The surface we are looking at belongs to a 2'-5' RNA ligase from Actinomycetes. Its strands carry histidines and hydrophobic side chains, and the surrounding loops and helices add a mixture of nonpolar and charged groups. A nanobody covers this surface, mainly with its three binding loops, CDR1, CDR2 and CDR3.

Here is the target: MRRHLSIALRGPAAEPLERLRQVWDPRMADVVPAHVTLVYPEETLDESLLLERAESRFGEQPPFRLSLGGVFAMDGGVFVRVLDVDGAWAGLRRLLLAPPMVPVDFPPHVTIAHPRTSAQGARCHAALAGRELAGEFRVKEIQFTETGAGSFSVLRQFCLGSARTVSGGADRLQGRFLQ

And here is the starting nanobody: EVQLVESGGGLVQPGGSLRLSCAASGFTFEFYIMYWVRQAPGKGLEWVATISDNGRYTAYVDSVKGRFTISRDNAKKSLYLQMNSLRAEDTAVYYCARSDFPFGSNGGGDDLFAYRGQGTLVTVSS

In silico complex, binder last:
């Protein structure tokens, strides 16, 4: 089983992405909705520490923007570039993946077709080459997800910007789901 | 086609050293996390070491820390494992493995080490 910190892409702006994913990689699209990964398990040396950092930091992170960009291909997969409009995706990664974690530089992206689940990468790229996808997403939550054996589940959800300084109140919130 | 070819295994006495190499082809090597994994006789795969795409970050299973060093040469598309102070429990087939990351998806496969070579045998015996 593989566990990620992940950003689900939701709302009307995600519908064109989901249509493309359903055409070019239905096996993945039937399991996992369109998303941008924040932290991969390969980067996580200590999962408990990662989650502790997430609990500490996500409540103080304001909702932020991600936008879609150009299609690109890599090693049999087809992806869409994502612009980290406010720098928050990269900023959160820096905080979460401080030592002893194993951060790797990679661009934020959305997968249209992955070579593990789709043999259509070359045809997909030929059909989409040169396209710029439109769409902006307000990220309000981050999910801790689990995938494997053809299944996908959200283990925890963190609401962004839920913590605040409170005079005599308990308005400070951190995103949590049942474990 | 992704290919990973390990070499450098052999028979060595306890306390000895070996250097394993892995030649990679068929993918953009410098963009991927690489691993060494091993399989002792009658056992499952055990993760041994990880190295980040640019080589700045490494991690090791506790049993090999201080004895093994993972490294890479991105210009030569090669991965290495220097093994010192070898012990009998290090006897295994050693595999070079590639991540699905950084361009994987949450819905990708559940076999982290699916992209690996045929392995090289290391035997540590008196």

Every verdict on binding comes from a prediction about the interface, so structures and outcomes alike are computed, not measured. Residues are numbered sequentially along each chain, with no antibody scheme. Each round makes one mutation in the nanobody and compares it with the baseline, the best design so far.

## Round 1: G109R

We begin in CDR3, where G109 only grazes the target's R2 and R116, and change it to arginine. The variant ranks lower, so the baseline stays. There is no reliable model of this complex, but a positive charge placed near two target arginines may well be repelled.

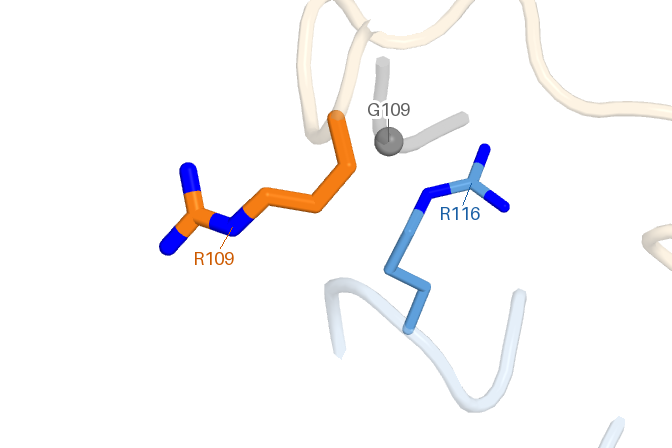
G109R near the target's R116, with the old side chain in gray, the new one in orange and target residues in blue. Dashes in these pictures mark polar contacts in a single prediction; the text follows the consensus of the predictions, so the two can differ.

## Round 2: G107P

Proline replaces another CDR3 glycine, G107, which lightly brushes the target's M28, V32 and T147. This is a predicted gain, and G107P enters the baseline.

The proline rests against the target's M28, V31 and T117, and its backbone hydrogen-bonds to the target's R116. Its neighbours adjust: binder S105 gains a hydrogen bond to target H4, while binder N106 trades packing against target H4 and H35, and a hydrogen bond to the latter, for contact with target H114. The ring probably both supplies nonpolar surface and stiffens a glycine-rich loop.

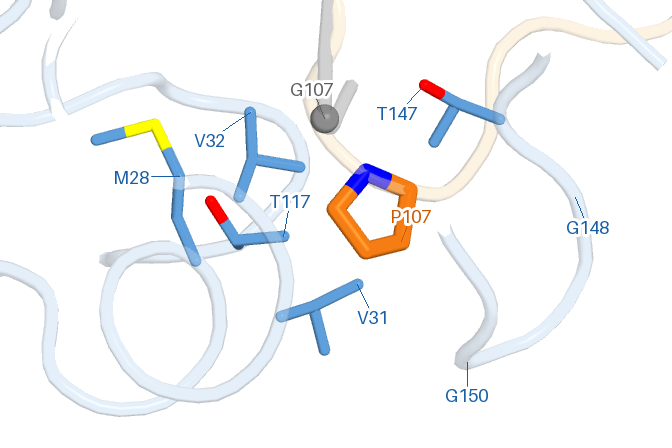
G107P with the target's M28, V31, V32, T117 and T147.

## Round 3: G104W

In this baseline, G104 in CDR3 hydrogen-bonds through its backbone to the target's H4. With tryptophan there, the design scores far below the baseline. We have no trustworthy pose to inspect; the loop may need glycine's small size, or the backbone angles that glycine allows.

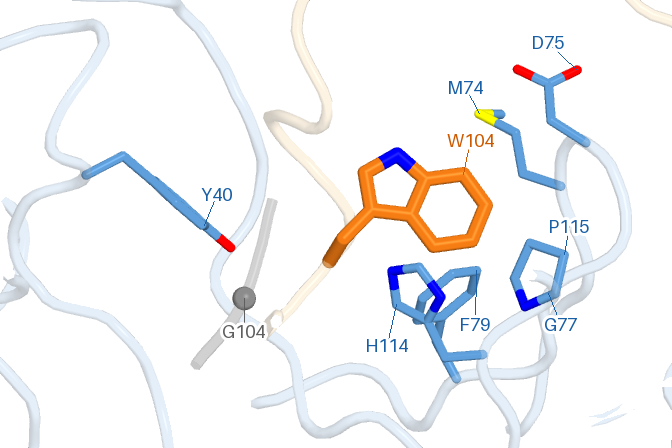
G104W among the target's Y40, M74, F79, H114 and P115.

## Round 4: D100E

D100, also in CDR3, forms a salt bridge with the target's R116. Glutamate keeps the charge and adds one carbon. The result is a large predicted loss, and the new contacts are uncertain. Since the charge is the same, the likely issue is reach: a salt bridge depends on where the charge sits.

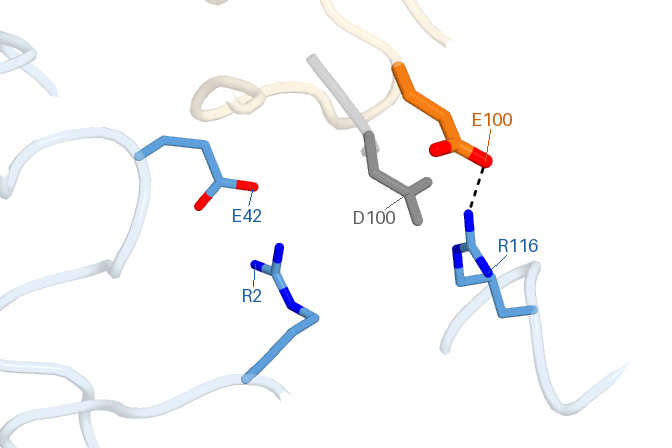
D100E with the target's R2, E42 and R116.

## Round 5: T50Y

Now we move to CDR2 and put tyrosine in place of T50, which lies against the target's V102. The mutation is predicted to be harmful. The variant cannot be placed with confidence, though one reading is that an aromatic ring crowds a space suited to threonine.

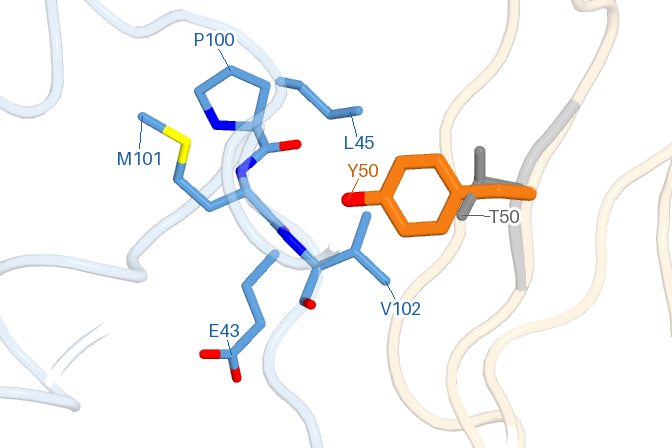
T50Y laid onto the earlier design's pose, near the target's E43, L45, M101 and V102.

## Round 6: T50W

The same threonine, still touching the target's V102, now becomes tryptophan. This variant ranks far lower than the baseline, again without a dependable pose. The larger ring costs more than tyrosine does, which fits the idea of limited room. T50 stays.

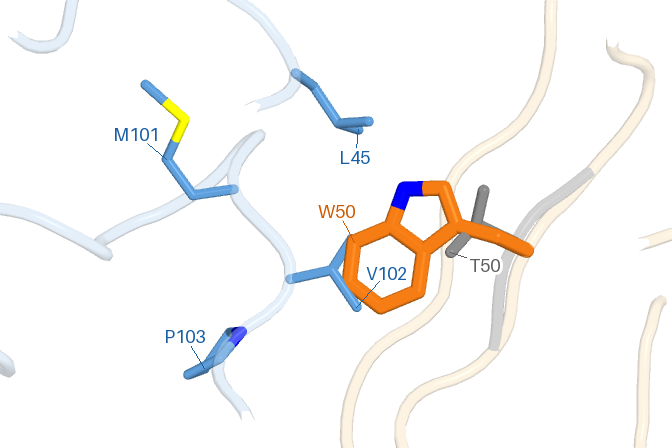
T50W laid onto the earlier design's pose, beside the target's L45, M101, V102 and P103.

## Round 7: T28V

Over in CDR1, T28 hydrogen-bonds to the target's D75 through both its backbone and its side chain. Valine has nearly the same shape, with a methyl in place of the hydroxyl. The swap is expected to reduce affinity sharply. Its pose is unresolved, but valine's side chain cannot donate a hydrogen bond, which makes the missing hydroxyl the natural suspect.

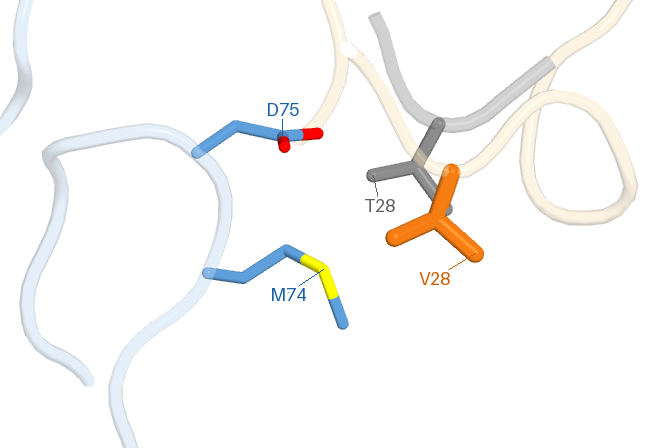
T28V beside the target's M74 and D75.

## Round 8: T28Q

Next, glutamine, which is longer and polar, replaces that threonine and its hydroxyl bond to the target's D75. It scores far below the baseline, and no convincing pose emerges. Polarity alone seems insufficient; the donor may have to sit close to the backbone, as threonine's does.

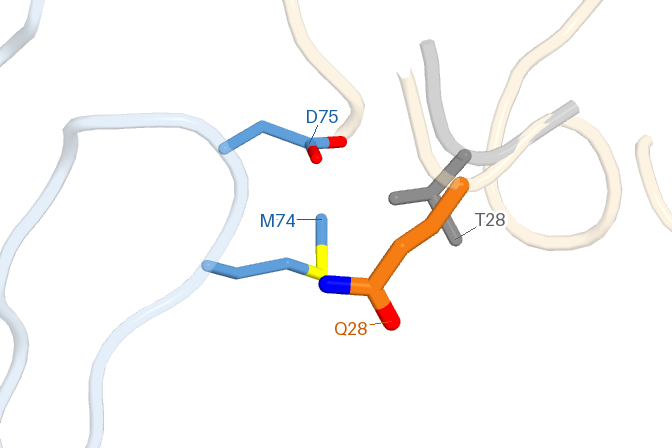
T28Q beside the target's M74 and D75.

## Round 9: Y57W

Y57 in CDR2 leans on V102 and P103 in a target loop, and we exchange it for tryptophan. The predicted loss is large. With the variant's placement in doubt, we can only suggest that the wider ring system fits this loop less well than tyrosine.

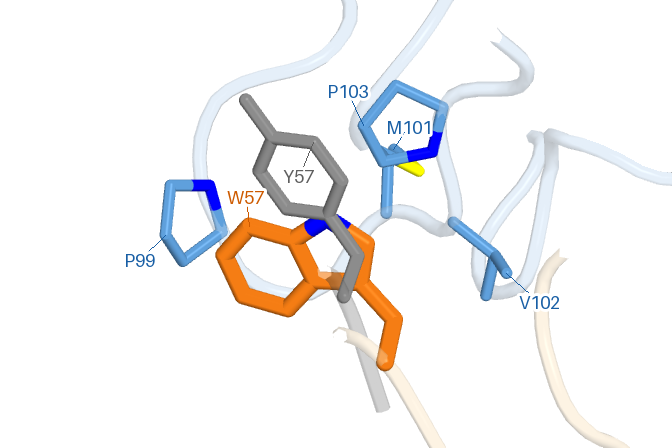
Y57W with the target's P99, M101, V102 and P103.

## Round 10: P107Q

Back in CDR3, glutamine replaces P107, which contacts the target's M28, V31 and T117 and makes a backbone hydrogen bond to its R116. The variant ranks lower, and proline stays.

Glutamine only skims the target's M28, V32 and T147, much as glycine does in the starting design. Binder N106 returns to packing against target H35 and leaves H114, and binder S105 loses its bond to target H4. This partial reversal suggests that proline's ring shapes the neighbouring stretch of loop.

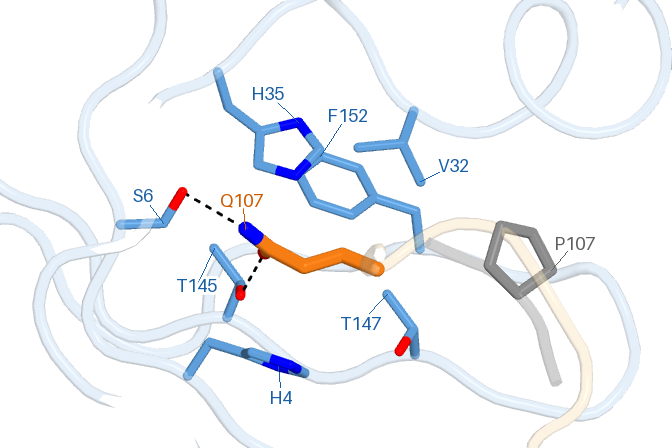
P107Q, with the old binder laid onto the new pose, near the target's H4, V32, H35 and T147.

## Round 11: D53N

In the baseline, D53 of CDR2 sits against the target's V104 and D105 and hydrogen-bonds to the backbone of the latter. Asparagine keeps the size and removes the charge. The mutation is predicted to be helpful, and we carry it forward with G107P.

N53 makes the same contacts, and elsewhere binder S105 loses its bond to target H4, so the contacts do not explain the gain. A plausible reason is relief of repulsion from the target's negatively charged D105.

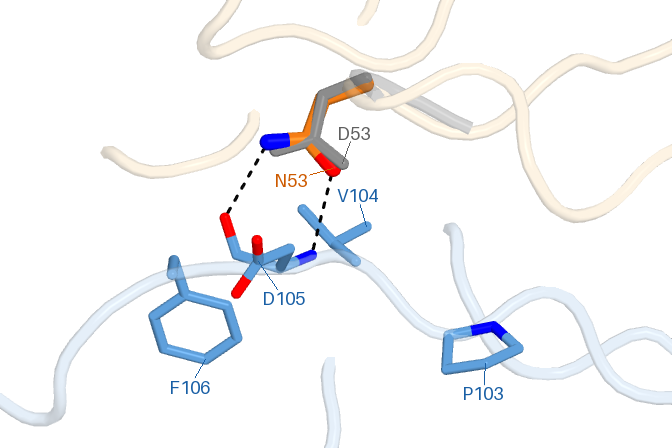
D53N with the target's P103, V104, D105 and F106.

## Round 12: T28V

We revisit T28V on the new baseline, where threonine still holds the target's D75 by backbone and side chain. Once more, it ranks far lower. This time we can see the contacts: valine keeps the backbone bond and rests against target D75, but the side-chain bond is gone. That strengthens the case for the hydroxyl.

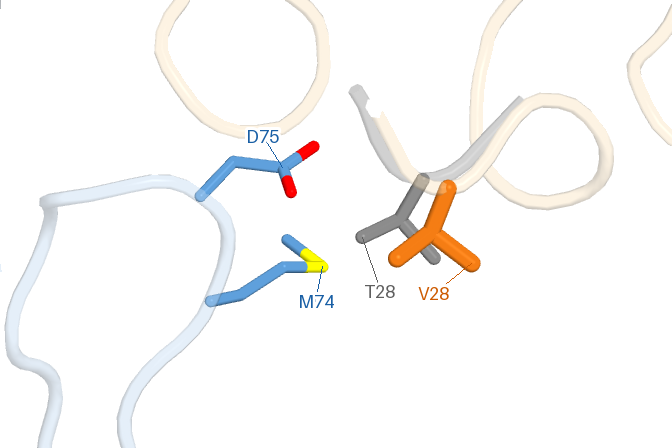
T28V with the target's M74 and D75.

## Round 13: T28I

Isoleucine, branched like threonine but larger and nonpolar, now takes the place of T28, the hydrogen-bond partner of the target's D75. It is predicted to be very harmful. I28 hardly reaches that aspartate and makes neither bond. The binder's framework W47 gains contact with target L45, which apparently cannot compensate.

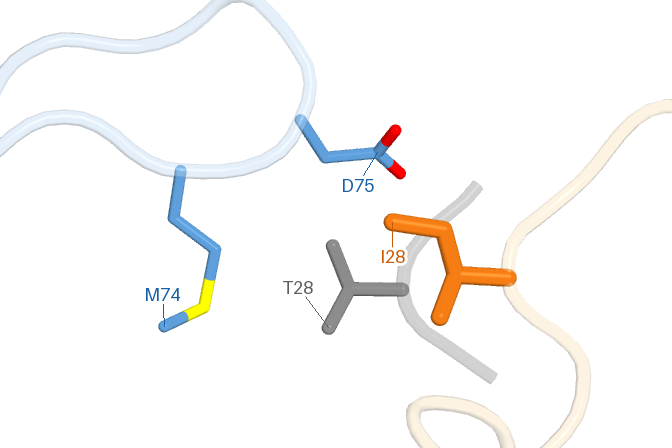
T28I with the target's M74 and D75.

## Round 14: Y57W

With N53 in place, we return to Y57W, the tyrosine still lying against the target's V102 and P103. The variant scores below the baseline. Tryptophan touches the same residues, while binder F101 gains contact with target P115 and binder S105 regains its bond to target H4. Those contacts do not account for the loss; tyrosine may simply be the closer fit.

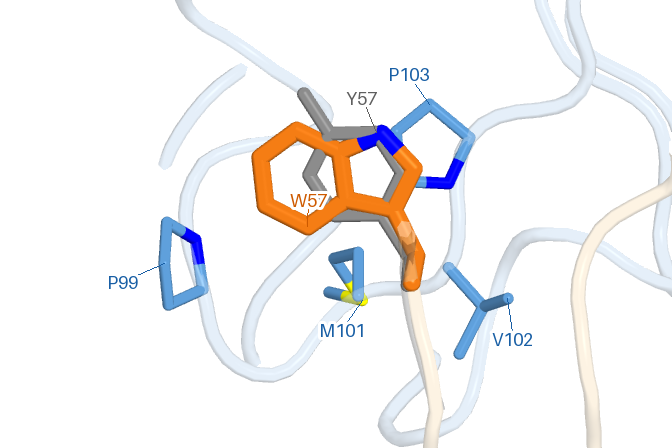
Y57W beside the target's P99, M101, V102 and P103.

## Round 15: N53W

N53 contacts the target's V104 and D105, with a hydrogen bond to the latter's backbone. Changing it to tryptophan is expected to reduce affinity greatly. No pose is secure enough to read. Both aspartate and asparagine make that bond from a short side chain, and a bulky ring probably cannot reproduce the geometry.

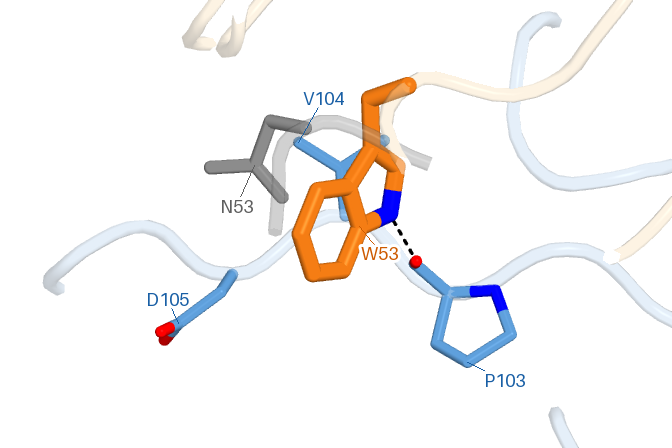
N53W near the target's P103, V104 and D105.

## Round 16: F101G

F101 in CDR3 nestles against the target's Y40, E42, V104 and F106. Glycine removes its whole side chain. The design ranks higher, and F101G joins the baseline.

G101 itself makes only glancing contact with target H114, but the interface rearranges around it. Binder Y35 now touches and hydrogen-bonds to target E42, and binder W47 meets target L45. In exchange, binder S99 leaves target E42, binder P102 loses its backbone bond to target Y40, and binder F103 leaves target F79. Removing the ring may let CDR3 settle differently and bring the body of the nanobody closer.

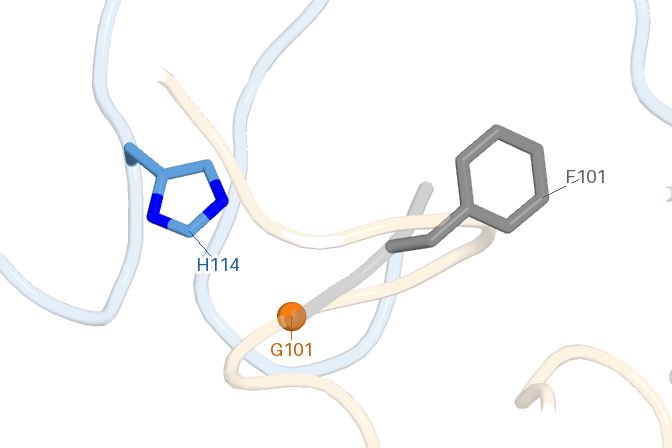
F101G, with the old binder laid onto the new pose, beside the target's H114.

## Round 17: P107T

In this rearranged interface, P107 lies against the target's H4, V32, H35 and T147 and keeps its backbone bond to target R116. Substituting threonine gives a large predicted loss.

T107 contacts only the target's M28. Binder N106 loses its backbone bond to target R2, and binder G108 loses its bonds to target T147 and A149. As with glutamine, the effects spread to neighbours, suggesting again that proline organizes the loop.

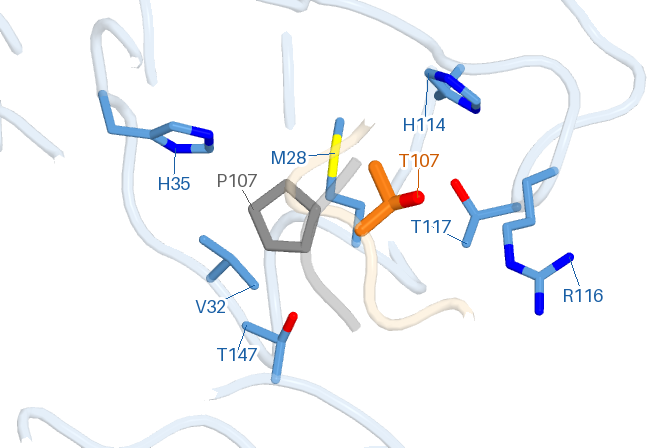
P107T among the target's M28, V32, H35, R116 and T147.

## What this target wants

The best design overall is the baseline from round 16. It carries D53N, F101G and G107P, ranks far higher than the start, and has a confidently predicted interface.

Here is its sequence: EVQLVESGGGLVQPGGSLRLSCAASGFTFEFYIMYWVRQAPGKGLEWVATISNNGRYTAYVDSVKGRFTISRDNAKKSLYLQMNSLRAEDTAVYYCARSDGPFGSNPGGDDLFAYRGQGTLVTVSS

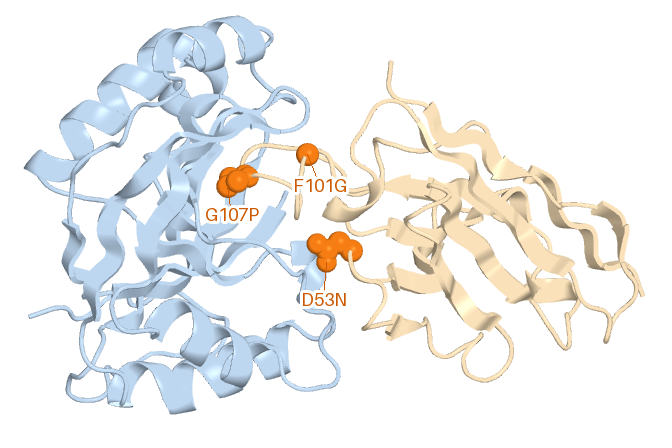
The whole final complex, with the target in pale blue, the binder in pale orange and the side chains that differ from the start as orange spheres.

In CDR1, the predictions favor threonine at position 28, which joins Y32 in hydrogen-bonding to the target's D75. Binder F31 covers target M74, and binder I33 and Y35 engage target E42. In CDR2, they favor a small, neutral amide at 53 beside target D105, and tyrosine at 57 against target V102 and P103.

In CDR3, they favor aspartate at 100, paired with the target's R2 and R116, glycine at 101 and 104, and proline at 107. Binder P102 and F103 cover the hydrophobic patch around target M74, though neither is varied here. Much of the remaining loop attaches through backbone hydrogen bonds, so its shape probably matters as much as its side chains.

The predictions argue against removing the hydroxyl at binder position 28, lengthening the acid at 100, replacing the proline at 107, or putting arginine at 109 near the target's arginines. They also disfavor extra aromatic bulk at 50, 53, 57 and 104. What they reward on this surface is short, well-placed polar groups and a CDR3 that can lie close against the target.